# A helical minibinder against archaeal ribosomal protein uL13

The binder covers a surface of the archaeal large ribosomal subunit protein uL13 built from helices, a short strand and the loops around them. Basic side chains sit beside hydrophobic patches, and several glycines leave the backbone open to approach.

Target sequence: MTIIDGKNLKLGRLASNVAKRALEGEEIIIINSEKCVVTGNKKSVIKDKREMRQIGTRYKGPFLPKRADRIVKRAIRGMLPYKRKRGREAMARIRTHIGIPEEFVEQAKNAETVEEADLGVVLKKNYITIERLSREEGYE

Starting binder, 68 residues: GEEELFQRTLRLVEMMFDGFDPDKFRKAHAQDSDMVADAIALVFAEGPRTKEEAIKKLREVAREMEND

Predicted starting complex, target first:
Amino acid sequence: MTIIDGKNLKLGRLASNVAKRALEGEEIIIINSEKCVVTGNKKSVIKDKREMRQIGTRYKGPFLPKRADRIVKRAIRGMLPYKRKRGREAMARIRTHIGIPEEFVEQAKNAETVEEADLGVVLKKNYITIERLSREEGYE
Amino acid sequence: GEEELFQRTLRLVEMMFDGFDPDKFRKAHAQDSDMVADAIALVFAEGPRTKEEAIKKLREVAREMEND
Repeated sequence: MTIIDGKNLKLGRLASNVAKRALEGEEIIIINSEKCVVTGNKKSVIKDKREMRQIGTRYKGPFLPKRADRIVKRAIRGMLPYKRKRGREAMARIRTHIGIPEEFVEQAKNAETVEEADLGVVLKKNYITIERLSREEGYE
Repeated sequence: GEEELFQRTLRLVEMMFDGFDPDKFRKAHAQDSDMVADAIALVFAEGPRTKEEAIKKLREVAREMEND
């Protein structure tokens, strides 16, 4: 069982890493899922539009899950062959959480990071957290 | 911009629906930018069931990540 701290990890790179490891049989718990980030060229504008849309306005197209942990888990699902048994088994090895669940507090002290997903030094406003992204769906 | 992000990410979406091979996908995914990787992740967080649904969502995601 591996605990990964999602804080400041890029969603796409994190999801790819976790999907591969789960296919190989690793059990993975992601904590602080809401602190994962999405990179983009116009982060501040995306943020502003998402916040304004929480007042019941219709958003064009399919909607993201309301909970940040489910956003992360479903991104990982998309990178698995879930139509096949091995993909469904891999999906079952993955759990995502908001913050740090009490049951994992001790293990979280040694949570690993995914170096390839680490946001690093941000020179511009080129990211938004999953927590802020999910606010359009009514989750806080 | 938006069209470039869409086109690069479209390739990856097609790989996922056209005879999905996880090793080939991860290799192509690793060769592209972090923004492409995040765009594809957002598309799949939506849970599209068909390639057509994924492409429709991709257009929206690419616009949001580059525009506004």

The binder lays helix 3 across the middle of this site, from target Lys10 and Arg13 to Phe63 and Leu64. Helix 2 and the loop before it cover target Met79 and Pro81, while helix 4 reaches target Asn41. Every structure and binding outcome here comes from computation, not experiment. Each candidate makes changes to the incumbent, the best binder so far, and is compared with it.

## Glu46Tyr and Lys57Ile

This candidate is predicted to bind far better, and both changes are carried forward. On helix 3, Glu46 lay against target Phe63 and hydrogen-bonded to the Leu64 backbone; tyrosine instead rests on Pro62, Phe63 and Leu64. On helix 4, Lys57 only grazed target Tyr59, whereas isoleucine settles against Pro62. Nonpolar cover seems to suit this loop, even at the cost of binder backbone hydrogen bonds to target Arg74, though neither change can be credited alone.

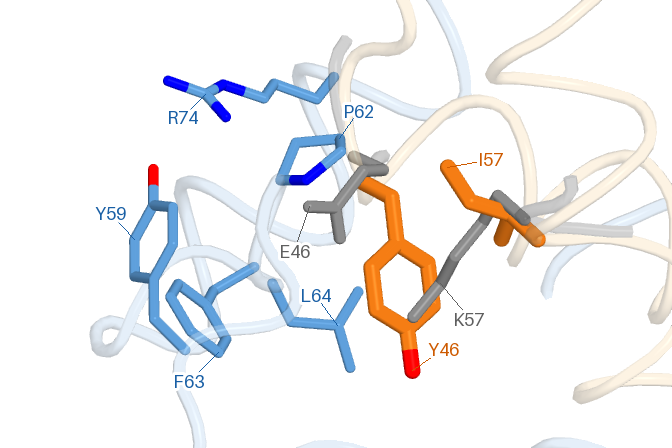
Glu46Tyr and Lys57Ile, with old side chains gray, new ones orange, and target Tyr59, Pro62, Phe63, Leu64 and Arg74 blue. The close-ups each come from a single predicted structure, whose polar contacts are dashed; the description keeps to bonds found in a majority of the models.

## Asp32Glu

Computed binding goes up with Asp32Glu, which joins the incumbent. Either loop residue hydrogen-bonds to target Arg13 through its backbone, and the gain is elsewhere, between binder Met35 and target Asn41. The contacts do not really explain why the longer side chain helps.

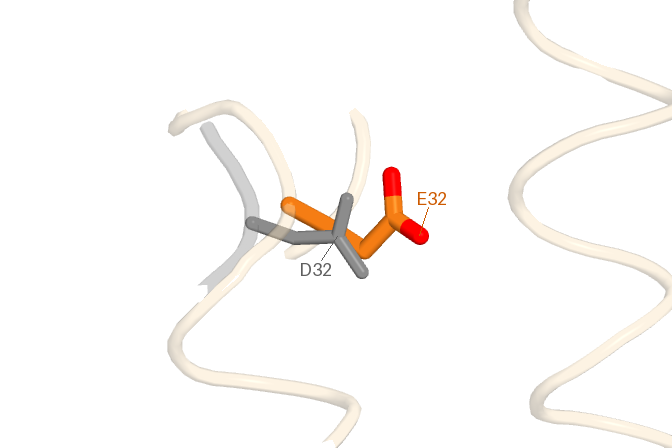
Asp32Glu, with no target residue near enough to draw.

## Asp68Gln

Asp68Gln leaves predicted binding about the same and is not kept. The terminal aspartate skimmed target Val45, while glutamine leans on Asn41. That may be offset by binder Met35 and Glu66 losing their own contacts with the Asn41 loop.

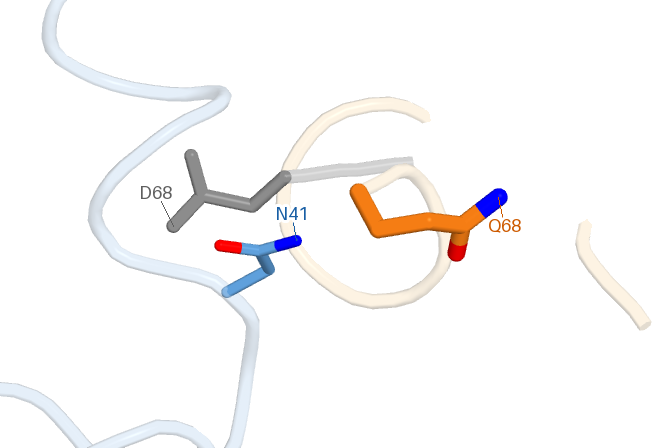
Asp68Gln beside target Asn41, with the old binder laid onto the new pose.

## Ala37Gln

The modelled interaction hardly changes with Ala37Gln, so alanine stays. From helix 3, it fits against target Gly12 and Arg13; glutamine keeps only Arg13. The backbones of binder His29, Glu32 and Ser33 let go of that arginine, perhaps balanced by new contacts from binder His29 and Tyr46.

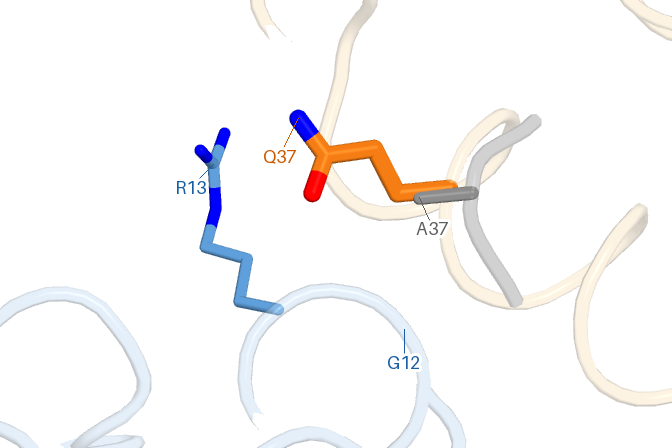
Ala37Gln with target Gly12 and Arg13.

## Ala30Met and Glu60Asp

Together, these changes perform much like the incumbent in silico and are dropped. Position 30 on helix 2 only brushes target Arg13 with either side chain, and neither acid at position 60 on helix 4 has a lasting partner, which probably explains the indifference.

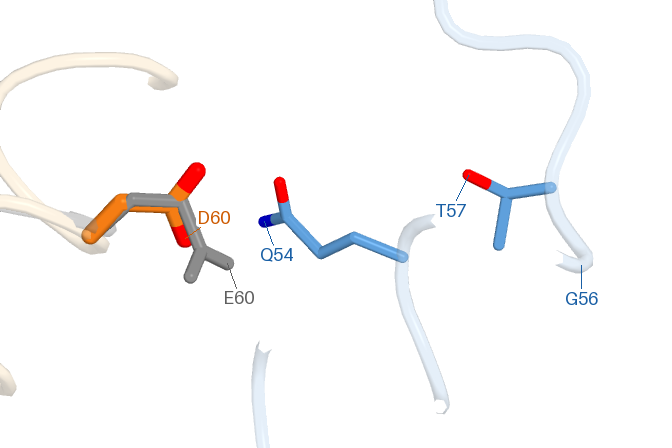
Glu60Asp with target Gln54, Gly56 and Thr57.

## Asn67Trp

Computed binding holds level with Asn67Trp, and the incumbent stands. Neither residue in the binder's tail engages the target consistently, so the large ring appears to have nothing to bury itself against.

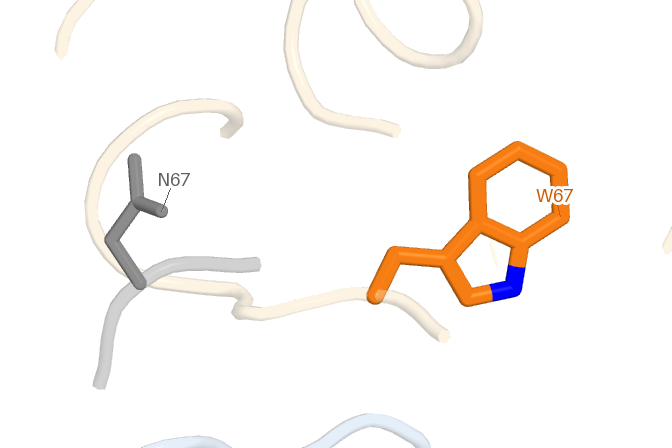
Asn67Trp, with the old binder laid onto the new pose and no target residue within drawing range.

## Gly47Val and Met65Ser

Predicted binding is weaker for this pair, which is set aside. In the loop after helix 3, valine meets target Arg74 more fully than glycine did. On helix 4, however, serine loses the backbone-to-backbone hydrogen bond that Met65 made with target Asn41, and binder Met35 and Glu66 also lose that partner. Loosening around Asn41 is a plausible cause, but valine could also strain its loop.

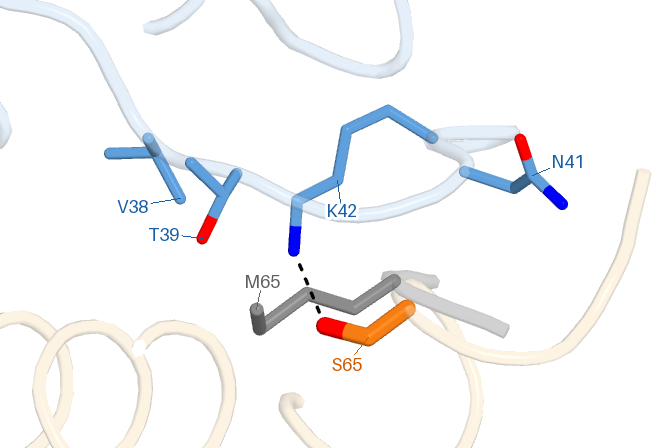
Met65Ser with target Val38, Thr39, Asn41 and Lys42.

## Glu32Asp and Tyr46Ala

The modelled interaction gets far weaker, and neither change is kept. Alanine scarcely reaches target Phe63 and Leu64, where the tyrosine ring lay, while position 32 retains its backbone bond to target Arg13. Uncovering the hydrophobic loop probably matters, although Glu32Asp also undoes an earlier gain and may share the blame.

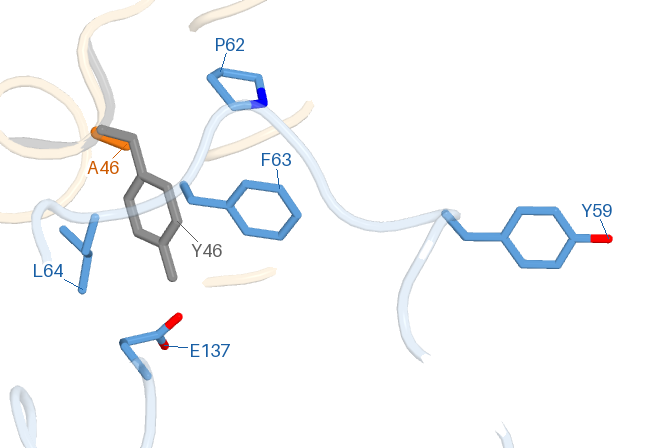
Tyr46Ala facing target Tyr59, Pro62, Phe63 and Leu64.

## Phe44Thr

Phe44Thr is predicted to bind about as well as the incumbent, which remains in place. The helix 3 phenylalanine spans target Ala75, Gly78 and Met79. Threonine keeps Gly78 and hydrogen-bonds to the Ala75 backbone, apparently an even trade of nonpolar surface for a polar bond.

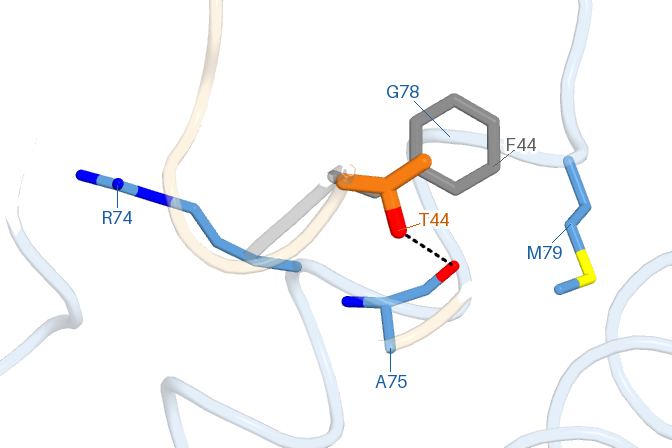
Phe44Thr with target Arg74, Ala75, Gly78 and Met79.

## Leu42Phe

Leu42Phe underperforms in silico, so leucine stays. This helix 3 side chain leaves target Val38 for Leu64 and Leu133. Binder Ala45 also loses target Ile71, and binder Met35 and Glu66 lose target Asn41, suggesting that the ring unsettles neighbouring contacts in this background.

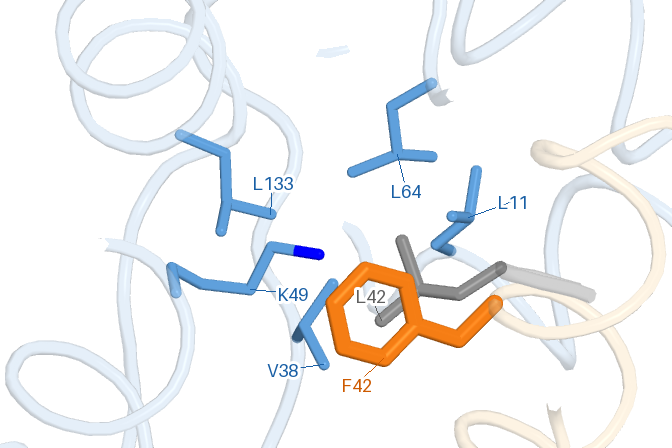
Leu42Phe among target Leu11, Val38, Lys49, Leu64 and Leu133.

## Ala41Met

Ala41Met makes little difference to computed binding and is not adopted. Alanine, midway along helix 3, touches target Leu11; methionine adds Gly12, Ala15, Ala75 and Met79. But binder Ala37 comes away from target Gly12 and Arg13, and binder Asp38 loses its bond to the target Leu11 backbone. The extra bulk seems to displace as much as it adds.

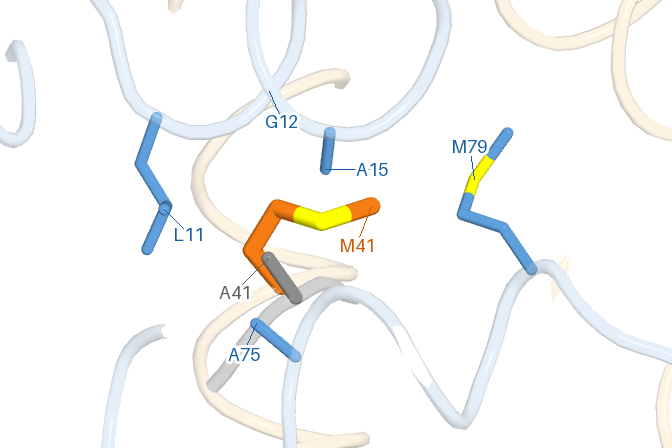
Ala41Met with target Leu11, Gly12, Ala15, Ala75 and Met79.

## Glu53Arg and Glu60Arg

Computed binding goes down sharply with these helix 4 charge reversals, and both are discarded. The glutamates had little contact with the target. Arg53 now lies on target Met52 and Ile55, and Arg60 meets target Ser44 and forms a salt bridge with Asp48. The pose shifts, however, and binder Ser33, Met35 and Ala37 lose contacts. The arginines may draw the binder out of a better seat.

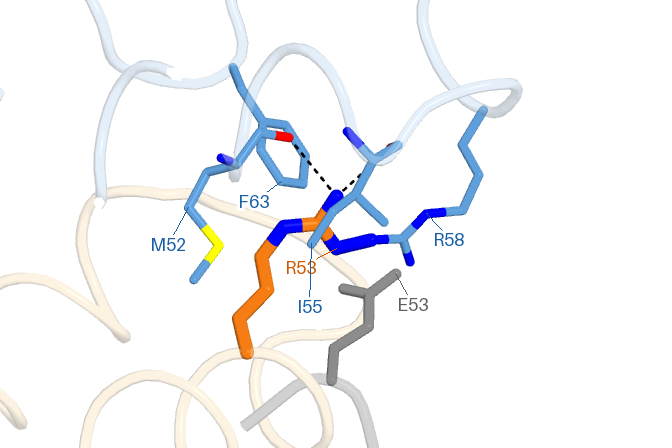
Glu53Arg with target Met52, Ile55, Arg58 and Phe63, the old binder laid onto the new pose.

## Met16Lys

Predicted binding is stronger with Met16Lys, and this candidate becomes the incumbent. In the previous one, the helix 1 methionine had no persistent target contact. Lysine lies against target Gly78 and hydrogen-bonds to the backbones of Gly78 and Leu80. A target helix ends here, and its exposed carbonyls are likely good partners for an ammonium group.

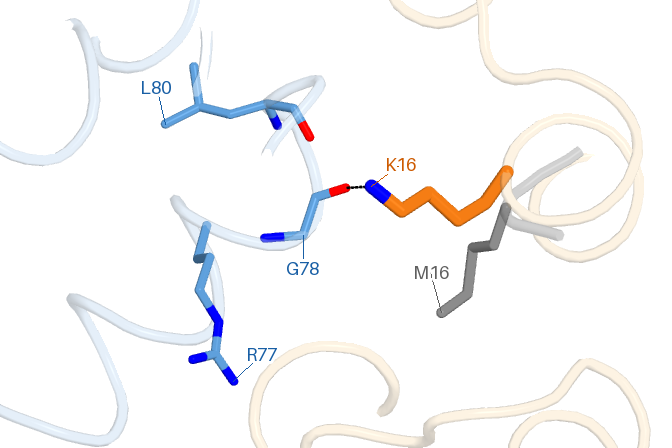
Met16Lys with target Arg77, Gly78 and Leu80.

## Ser33Asp

With Ser33Asp, the modelled interaction is essentially unchanged, and serine is retained. Both loop residues merely graze target Arg13, so placing an acid nearby does not produce a salt bridge.

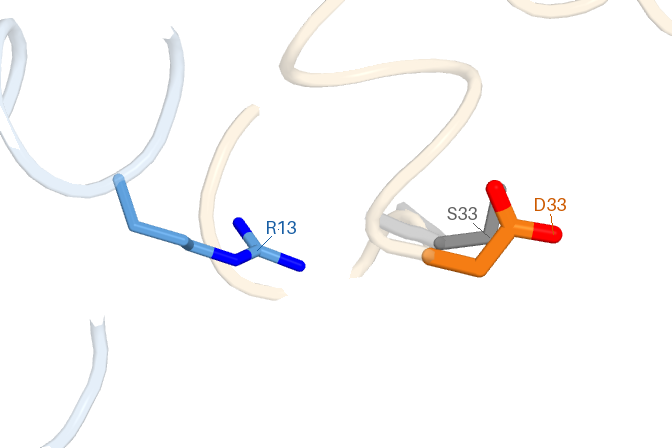
Ser33Asp beside target Arg13.

## Met65Leu

Met65Leu roughly matches the incumbent in silico without replacing it. Leucine preserves the backbone bond to target Asn41 and adds contact with Val38. Set beside the serine variant, this suggests that a sizeable nonpolar side chain helps position the backbone.

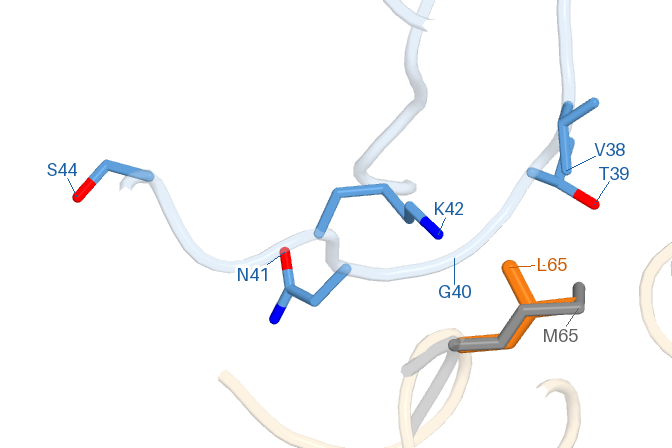
Met65Leu with target Val38, Thr39, Gly40 and Asn41.

## Leu42Phe in the Lys16 background

This time Leu42Phe leaves predicted binding about level, and it is again not kept. The ring still exchanges target Val38 for Leu64 and Leu133, but nothing is lost elsewhere. The earlier penalty may therefore reflect those secondary losses; in neither setting does the ring offer an advantage.

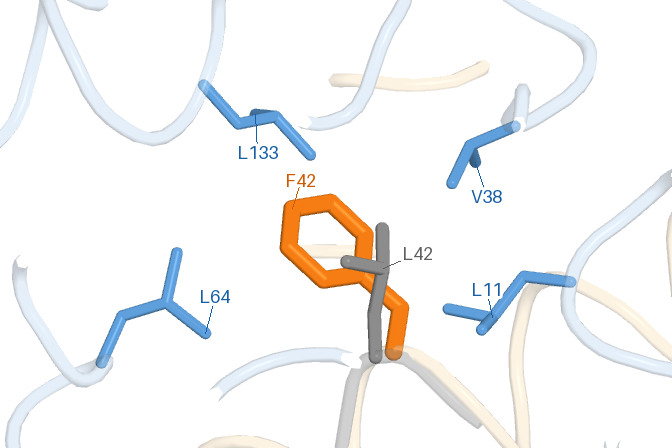
Leu42Phe with target Leu11, Val38, Leu64 and Leu133.

## Lys16Tyr and Asp38Leu

This pair is predicted to bind far worse and is rejected. Tyrosine still touches target Gly78 but lacks lysine's bonds to the backbone. On helix 3, Asp38 hydrogen-bonded to the backbones of target Leu11, Gly12 and Thr39 and to the Thr39 side chain; leucine simply rests on Val38 and Thr39. Covering polar groups without satisfying them is probably costly, though the two changes cannot be separated.

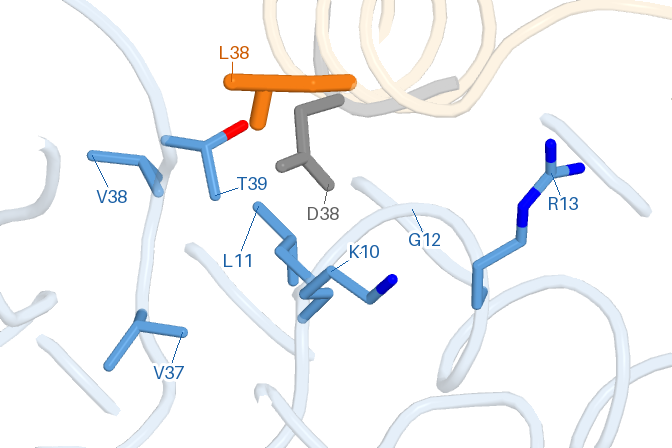
Asp38Leu with target Leu11, Gly12, Val38, Thr39 and their neighbours.

## Phe44Ile and Asp68Pro

The modelled interaction gets weaker with these changes, so the incumbent holds. Isoleucine keeps target Gly78 and Met79 and adds Ala75, while the binder's last residue remains marginal as proline. Elsewhere, binder Lys16 loses its bond to target Leu80, and binder Pro22 and His29 lose target Leu23 and Met79, respectively. That loosening may explain the drop, but it cannot be assigned to either change.

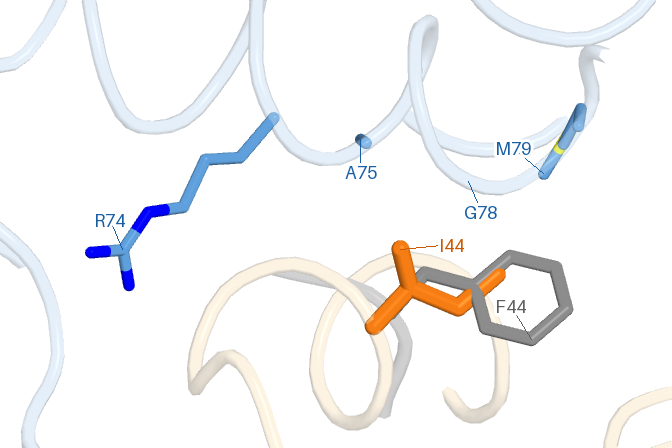
Phe44Ile with target Arg74, Ala75, Gly78 and Met79.

## Glu46Tyr, Lys57Ile, Asp32Glu and Met16Lys combined

The best design overall carries these four changes. It is predicted to bind far better than the start, with a confidently modelled interface.

Final sequence: GEEELFQRTLRLVEMKFDGFDPDKFRKAHAQESDMVADAIALVFAYGPRTKEEAIKILREVAREMEND

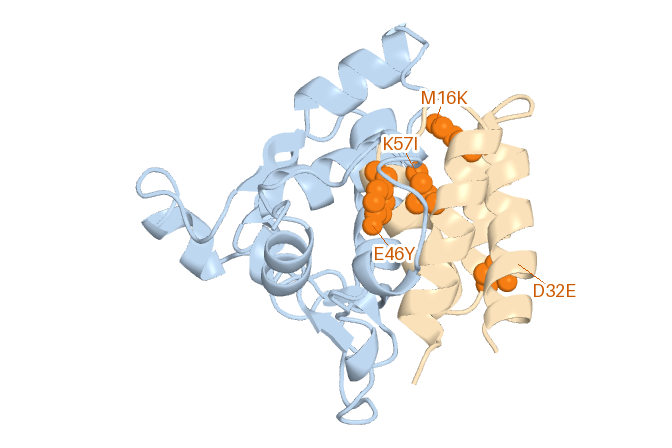
The final complex, with the target pale blue, the binder pale orange and side chains that differ from the start as orange spheres.

## What this target wants from a binder

The predictions favor nonpolar cover for the target loop from Tyr59 to Leu64, supplied by an aromatic residue at binder position 46 together with isoleucine at 57. Exposed target backbone appears to want polar partners: binder Lys16 for target Gly78 and Leu80, and binder Asp38 for target Leu11, Gly12 and Thr39. At the basic patch, binder Asp34 pairs with target Lys10 and Arg13, and glutamate is preferred to aspartate at binder position 32, for unclear reasons.

Binder Phe20, Pro22 and Phe25 cover the region of target Met79 and Pro81, though they were never varied. Methionine or leucine serves at binder position 65, and phenylalanine or threonine at 44. Extra bulk at 37, 41 and 42 brings no predicted gain, nor do the changes tried in the tail.

Judging from paired changes, the predictions disfavor shrinking binder positions 46 or 65, removing the hydrogen bonds at 16 and 38, and placing arginines at 53 and 60. A new contact seems worth little when it displaces those already seating the binder.